# A nanobody on the helical surface of DarP

The surface this nanobody covers on DarP, the dual-action ribosomal maturation protein of Pseudomonadota, spans two helices and the loop between them. It offers a hydrophobic patch, with acidic side chains on one side and an arginine on the other. All structures and binding effects here are computed, and none has been measured at the bench.

The target: MQNNPENDHKQDDGPSKTQRKKDMHALQEIGEQLVELDQKKLIQFNLPEILIDAINLARPMNKHGARRRQMQYIGKLMRNIDVLPIQEKLDSWQQVSVHQTARLHQLERWRERLLSDEHALTEFAQKYPAADLQHLRLLIRNAQKEKAAEKPPKSFRLLFQELQVIITEV

The starting nanobody: EVQLVESGGGLVQAGGSLRLSCVASGITSNFDSAAWYRQPPGNERDWVATILGSWTNYADSVKGRFTVSRDNAKNTLYLQMNSLEPEDTATYYCWDNKNRIWGQGTLVTVSS

In silico complex, binder last:
């Protein structure tokens, strides 16, 4: 085993050369995320003025070499600030977006199943026993009738809204 | 209000030099964070150079030929353009990044 993981257990005297390189890559990645933010989100971080200016000037750069030099400079500026609160906020925004997307997919899958599989409502009732099944049956039946008659999909949309209420309450 | 006025443009032979000036009024930034852009005839506005404090950056096409600088006492941003080529023909604009305003532009024409 030529791999030597204990090299990362350097004494508490300071970061190794390898650790400093990893830290710089992490700073540049944070900087790239900050450049992608709109101005309203960027100002929430209370960053030093020079860093805000560097980020704003990077946004219109589309030439690879010049943008890379700008991002390296942004990373250098970030060595002098505490980036942990910044990373935590960026991560929280990403997690909210992932959860919202997953929830929308879940609702769409249930609606599709309820409209196409006669056994889906029984399964839904077992997972969500507080659901108003009479109301759901009506919406399902009406949505199927609207599709067959090529009418505006009013009950199709109402079914999604009802599912959203039922699933959120759990 | 901050207003930006560029000057120093004109007609110059290829290989020549020009110095552009951008003077700000209603001063709040002294060009601590500023840039030069150019718009060739019939084309989009392209980034040319940036100044951030003492740090500068240049488009690859002008690096080594153009120099951005400022004079805080005169509240003026400069672009020294050397070894000019016909491809440098454009209307040049200054950008005050802190106040987020454009200058009115100055035309540079480089003839062969």
């Amino acid at each position: 085993m030529q791999n030597n993981p204990e090299n990362d257990h350097k004494q508490d005297d300071g970061p190794s050369k390898t650790q400093r390189k990893k830290d710089m890559h992490a700073l540049q990645e944070i900087g790239e995320q900050l450049v992608e933010l709109d101005q309203k989100k960027l100002i929430q971080f209370n960053l030093p003025e020079i860093l805000i200016d560097a980020i704003n000037l990077a946004r219109p750069m589309n030439k690879h070499g010049a943008r890379r030099r700008q991002m390296q400079y942004i990373g250098k500026l970030m060595r002098n600030i505490d980036v942990l609160p910044i990373q935590e906020k960026l991560d929280s925004w990403q997690q909210v977006s992932v959860h919202q997307t997953a929830r929308l997919h879940q609702l769409e899958r249930w609606r599709e199943r309820l409209l196409s599989d006669e056994h889906a409502l029984t399964e839904f009732a077992q997972k969500y026993p507080a659901a108003d099944l009479q109301h759901l049956r009506l919406l399902i039946r009406n949505a199927q009738k609207e599709k067959a008659a090529e009418k505006p999909p009013k009950s199709f949309r109402l079914l999604f809204q009802e599912l959203q209420v039922i699933i959120t309450e759990v | 209000e901050v207003q930006l006025v560029e000057s120093g443009g004109g007609l110059v032979q290829a290989g020549g030099s020009l110095r552009l000036s951008c003077v700000a009024s209603g001063i709040t930034s002294n060009f601590d964070s500023a840039a030069w852009y150019r718009q060739p005839p019939g084309n989009e506005r392209d980034w040319v150079a940036t100044i951030l404090g003492s740090w500068t950056n240049y488009a690859d096409s002008v690096k080594g030929r153009f120099t951005v600088s400022r004079d805080n006492a005169k509240n003026t941003l400069y672009l020294q353009m050397n070894s000019l080529e016909p491809e440098d023909t454009a209307t040049y604009y200054c950008w005050d990044n802190k106040n987020r305003i454009w200058g009115q532009g100055t035309l540079v024409t480089v003839s062969s």

Residues are numbered sequentially along each chain, without an antibody numbering scheme. At the start, the binder's CDR2 loop lies across DarP's I50, A54, L57 and Y73. CDR1 and CDR3 meet the target's acidic D53, while CDR2 and the framework surround its R69. Each mutant is built on the template, meaning the best design so far, and compared with it.

## The hydrophobic patch and neighbouring D53

The predicted effect of L52S/W55F/R100I on affinity is detrimental. The binder's L52 nestles among DarP's I50, D53, A54, L57 and Y73, whereas serine only grazes D53, L57 and Y73. F55 keeps the tryptophan's contact with Y73 but loses R69 and Q70, and position 100 makes no lasting contact either way. The binder's D32 also ends up near the like-charged D53. Lost hydrophobic packing is a plausible cause.

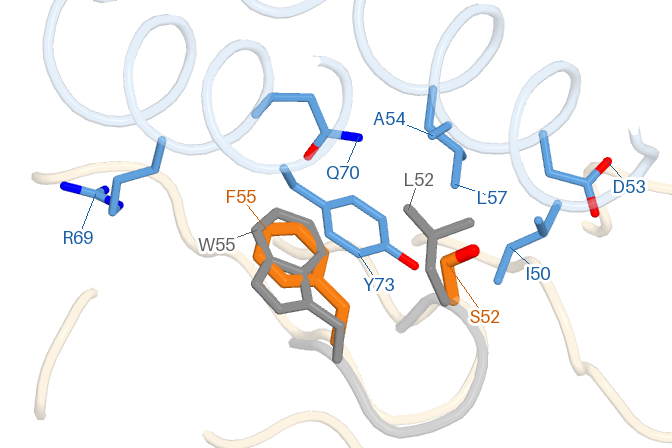
L52S and W55F beside DarP's I50, L57 and Y73, with old side chains gray, new ones orange and target residues blue. Throughout, dashed lines are the polar contacts of just the one model drawn; the text counts only contacts that most of the models share.

S33N/N97L is flagged for a steep drop in predicted affinity. In the template, S33 rests against DarP's D53, while N97 hydrogen bonds to that residue's backbone and touches L57. Leucine's side chain cannot make such a bond. The mutant has no reliable modelled position on the target, so its new contacts are unknown.

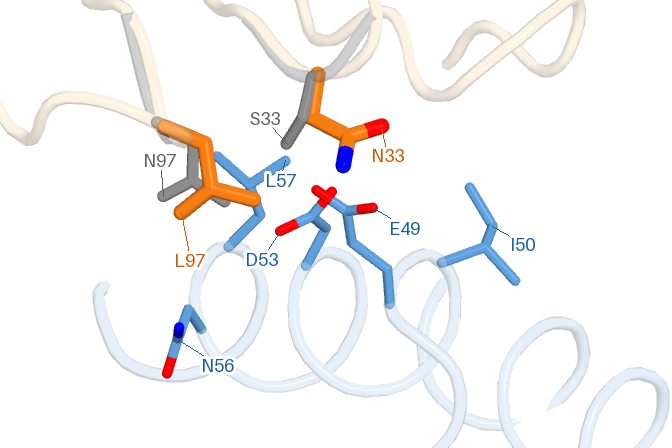
N97L and S33N near DarP's D53 and L57, overlaid on the template's pose.

Between the template and L52P/Y58L, the predicted better binder is the template, by far. No convincing complex emerges. Proline could bend CDR2 and forfeit L52's reach into the hydrophobic patch. Y58 bonds to DarP's R69 through its backbone, which leucine could in principle do too.

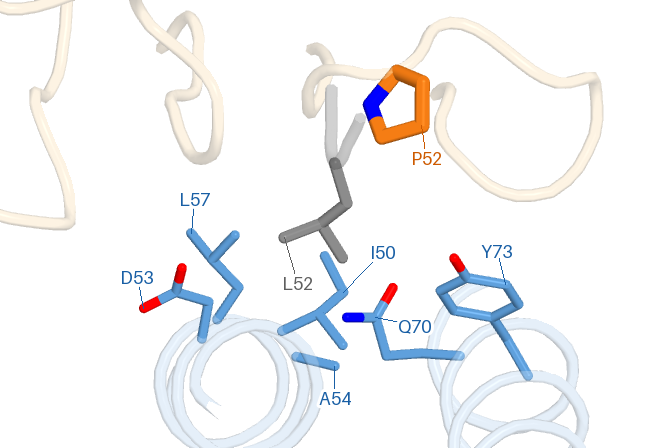
L52P among DarP's I50, L57 and Y73, overlaid on the template's pose.

Basically, S33R/N97T pushes predicted binding sharply downward, leaving the placement uncertain. Arginine might seem a natural partner for DarP's D53, but it needs much more room than S33. Threonine may also be too short for N97's bond to the D53 backbone.

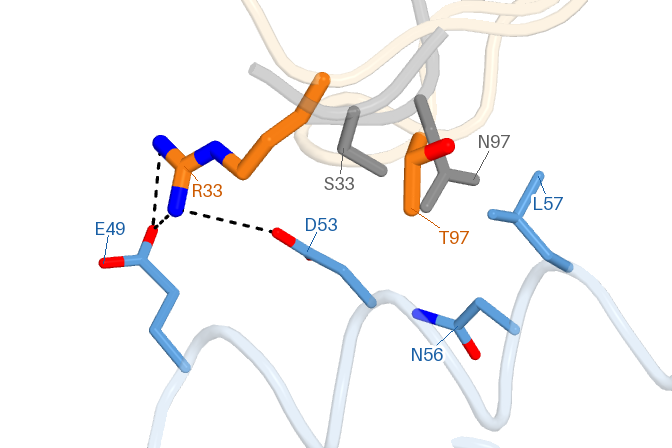
N97T and S33R with DarP's E49, D53, N56 and L57.

## Around L57 and R69

The expected effect of A35F/R100Y on affinity is strongly detrimental. A35 only brushes DarP's L57, and R100 has no stable partner on the target. With no dependable model of this complex, the contacts explain little, though phenylalanine may not fit where alanine sits.

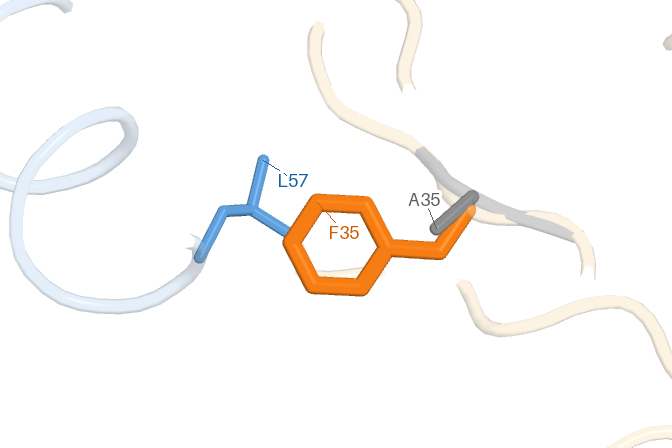
A35F next to DarP's L57, overlaid on the template's pose.

For S33N/Y58K, the predicted affinity flag points far down, and no clear binding arrangement appears. Asparagine again enlarges the residue against DarP's D53, and lysine adds positive charge where Y58 meets R69. Either could be unwelcome.

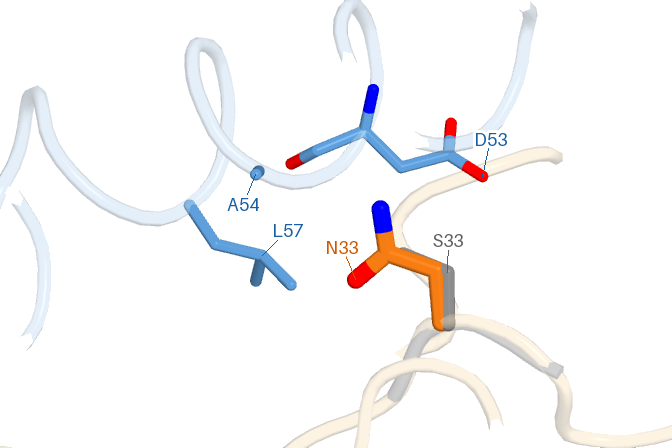
S33N near DarP's D53, A54 and L57, overlaid on the template's pose.

Of the template and S33A/T50D/N57E, the template is expected to bind much better. Alanine removes the hydroxyl beside DarP's D53, and aspartate puts a charge where T50 skims L57 and M61. Glutamate could attract R69, but it cannot donate N57's hydrogen bond to the backbone of the target's A66. The mutant cannot be placed reliably enough to test these ideas.

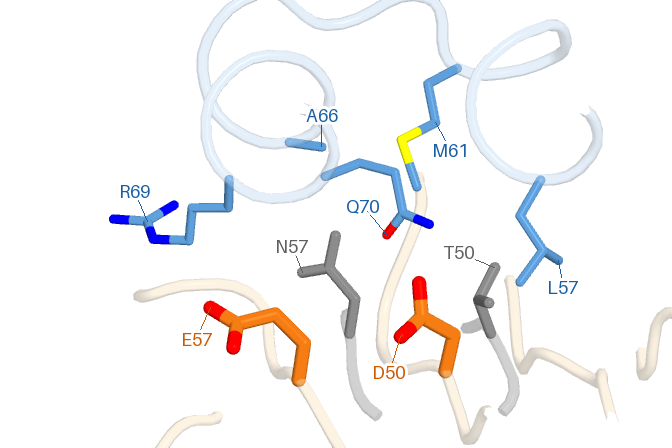
N57E and T50D with DarP's L57, M61, A66 and R69.

In short, L52V/Y58F/W95R drives predicted binding steeply down, with no trustworthy complex. Valine shortens L52's reach into the patch, and phenylalanine removes the hydroxyl of Y58, the backbone partner of DarP's R69. Arginine brings charge to where W95 lightly touches the target's L57. The blame cannot be divided.

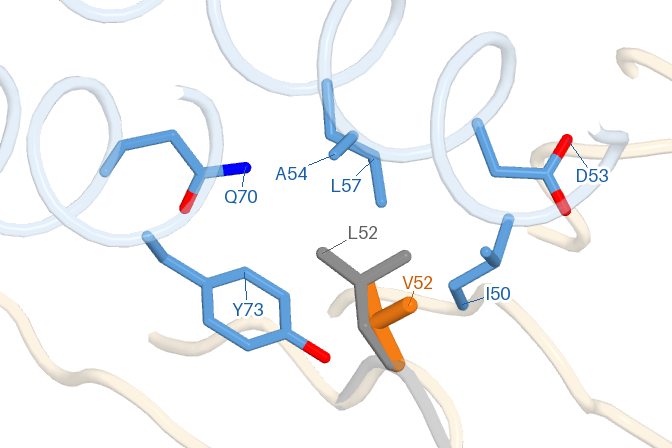
L52V among DarP's I50, L57 and Y73, overlaid on the template's pose.

## The charged flanks

The computed effect of Y58E/K98N on affinity is severely detrimental. K98 forms salt bridges with DarP's E49 and D53, which neutral asparagine cannot replace. Glutamate at 58 could in principle pair with the target's R69, but the mutant never settles into a credible position.

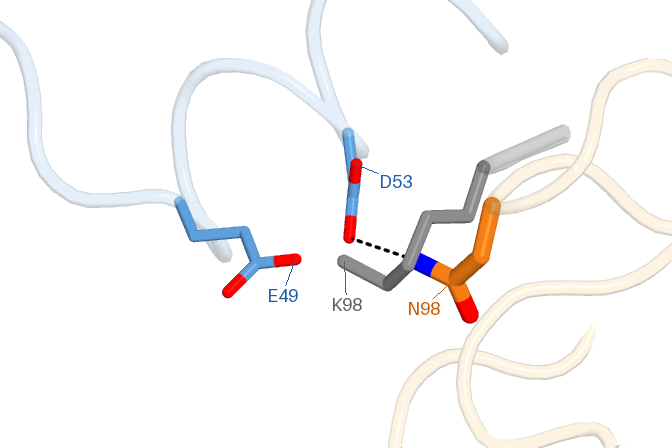
K98N with DarP's E49 and D53.

S33H/G53T is flagged for a large fall in predicted affinity, and its docking is unresolved. Histidine puts a ring in place of the small serine against DarP's D53. Threonine adds a branched side chain where the binder's G53 just reaches the target's I50. Crowding at either spot is possible.

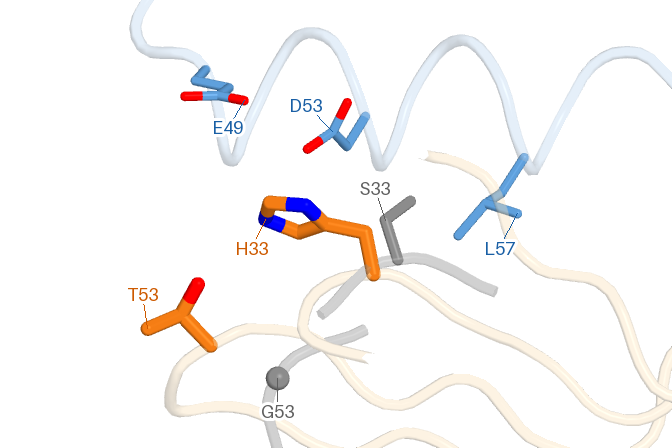
S33H and G53T with DarP's E49, D53 and L57.

Between the template and Y58W/N99R, the predicted better binder is the mutant, which becomes the new template. W58 keeps the backbone hydrogen bond to DarP's R69 and adds packing against it, as suits a broad aromatic ring beside an arginine. The binder's K63 also no longer sits near the like-charged R69. Position 99 has no regular target contact before or after, so the gain may arise around R69, though neither mutation is tested alone.

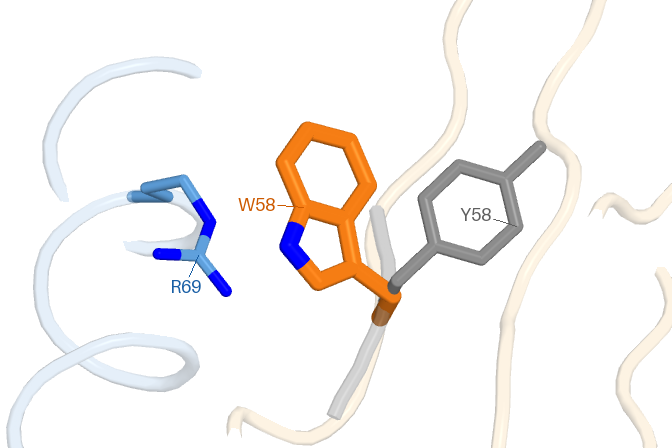
Y58W beside DarP's R69.

Basically, A34W/K98Y sends predicted binding far downward. In the new template, K98 pairs with DarP's E49 and leans on D53, and tyrosine removes its charge. A34 has no sustained target contact, but tryptophan there could disturb the nanobody's own packing. No reliable complex is available to separate the two.

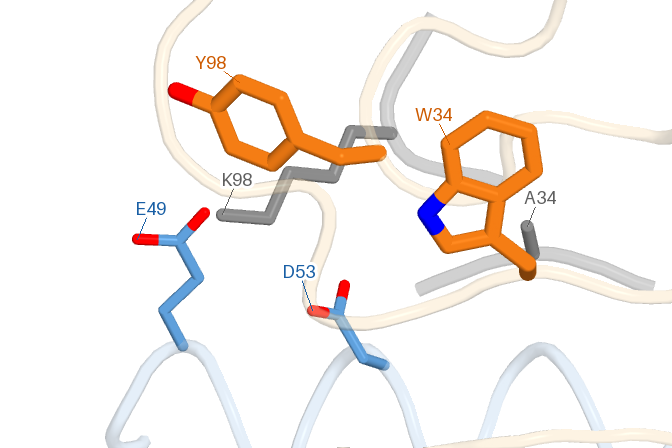
K98Y and A34W with DarP's E49 and D53.

The predicted effect of S33R/N97A on affinity is heavily detrimental, again without a well-defined placement. Alanine gives up N97's hydrogen bond to the backbone of DarP's D53 and shortens its reach toward L57. Arginine once more replaces the compact S33 against D53, so both suspects remain.

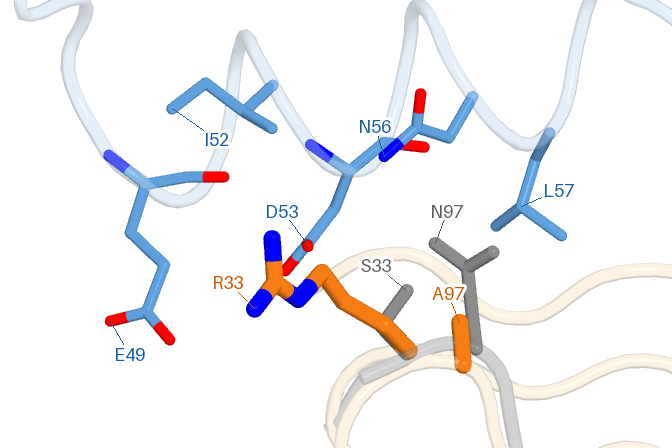
N97A and S33R near DarP's D53, N56 and L57, overlaid on the template's pose.

## CDR2 and the contacts around it

L52I/W55M is flagged for a rise in predicted affinity, and both mutations enter the template. The binder's I52 touches the same target residues as leucine: I50, D53, A54, L57 and Y73. M55 stays against R69 and Y73 but lets go of Q70. Meanwhile S33 gains a hydrogen bond to D53, so a subtle reseating of the loops may explain the improvement.

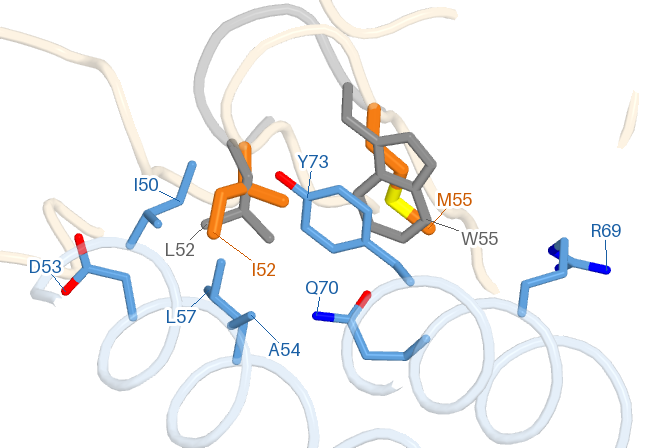
L52I and W55M with DarP's I50, L57, R69 and Y73.

Of the template and S33I/I52L, the template is the far stronger predicted binder, and the mutant has no convincing fit. Leucine at 52 fills the patch in earlier templates, so suspicion falls mainly on I33. It cannot make serine's hydrogen bond to DarP's D53, and it sets a greasy group beside that charge.

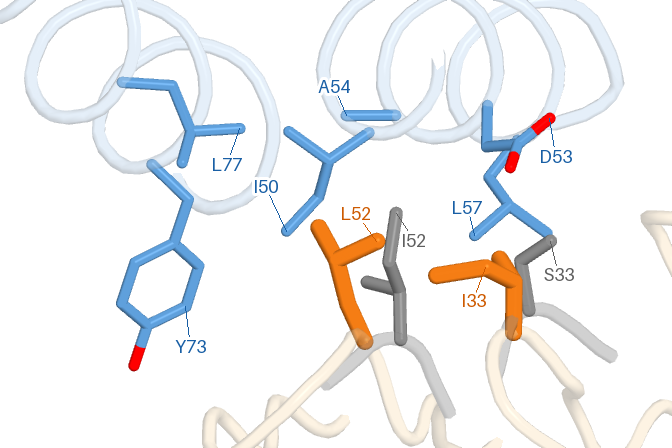
I52L and S33I with DarP's I50, D53, L57 and Y73.

Put simply, T50R/N57K pushes expected binding a long way down. T50 now lies against DarP's L57 and M61, while N57 touches M61 and A66 and hydrogen bonds to R69 and the A66 backbone. Two long, positive side chains may crowd this area and repel R69, though the complex is too uncertain to show it.

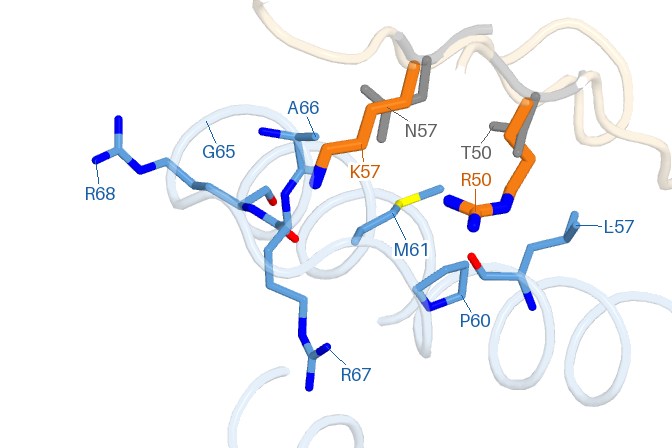
N57K and T50R near DarP's L57, M61 and A66, overlaid on the template's pose.

The predicted effect of M55F/W58Y/K98R on affinity is beneficial, and all three are carried forward. F55 rests on DarP's Q70 and Y73, in place of methionine's R69 and Y73. R98 lies along both E49 and D53, and its salt bridge is to D53 where lysine's is to E49. Y58 keeps the backbone bond to R69 but loses tryptophan's packing, and the binder's K63 returns to touch R69 despite their like charges. The fit at 55, at 98 or at both presumably outweighs those costs.

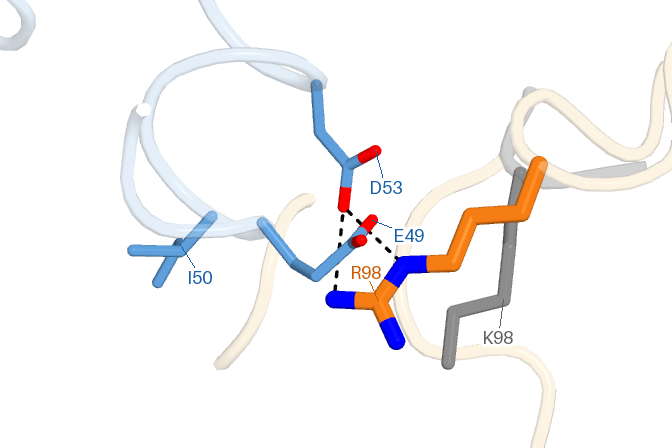
K98R with DarP's E49, I50 and D53.

For Y58R/W95E, the predicted affinity flag points down, so the template stands. R58 retains the backbone bond to DarP's R69, and E95 grazes L57 just as tryptophan does. These contacts do not explain the loss, though charges in place of two aromatic rings may be poorly accommodated.

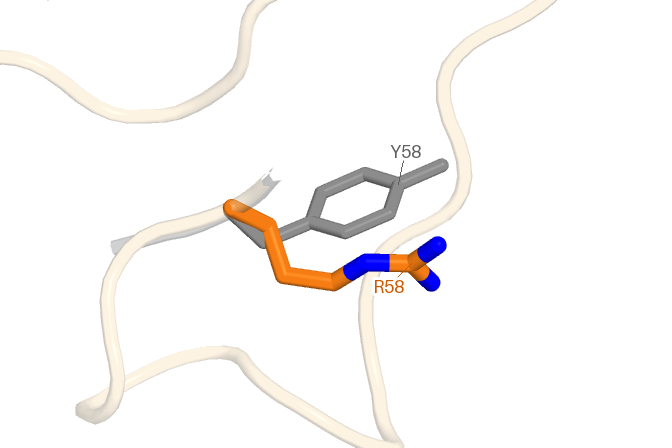
Close-up of Y58R, with no target residue near enough to be drawn.

## What DarP wants from a binder

The best design overall carries L52I/W55F/K98R/N99R relative to the start, with tyrosine restored at 58. It is predicted to bind far better than the starting nanobody, with moderate confidence in the modelled interface.

Its sequence: EVQLVESGGGLVQAGGSLRLSCVASGITSNFDSAAWYRQPPGNERDWVATIIGSFTNYADSVKGRFTVSRDNAKNTLYLQMNSLEPEDTATYYCWDNRRRIWGQGTLVTVSS

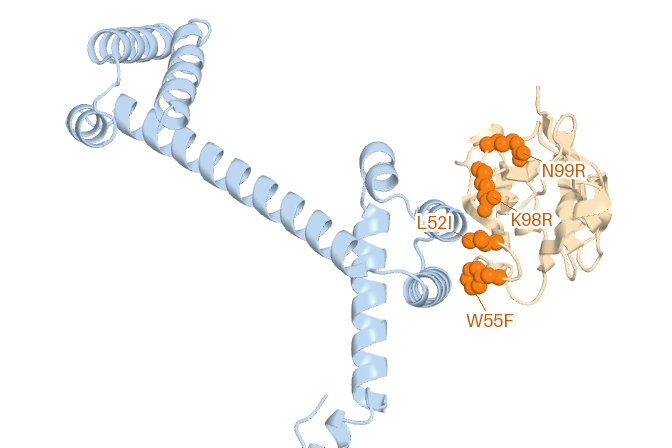
The final complex, with DarP pale blue, the nanobody pale orange and side chains that differ from the start as orange spheres.

The predictions favor isoleucine or leucine at binder position 52, filling the patch formed by DarP's I50, A54, L57 and Y73. Beside it, position 55 suits a sizeable hydrophobic side chain against Y73, with phenylalanine in the best design. On the acidic flank, they favor S33 bonding to D53, a positive residue at 98 reaching E49 and D53, and N97 against L57.

On the other flank, the favored arrangement has N57 bonding to DarP's A66 backbone, R69 and Q70, with tyrosine or tryptophan at 58 offering its backbone to R69. The framework contributes too: D60 forms a salt bridge with R69, while Y37 meets the target's P60 and W47 covers P60, M61 and A66.

The predictions discourage replacing the binder's S33 or N97, shrinking 52, neutralizing 98, adding bulk at 34, 35 or 53, and placing charges at 50, 57, 58 or 95. Every mutant combines several changes, so these preferences are inferences about combinations, and no single mutation is proven responsible.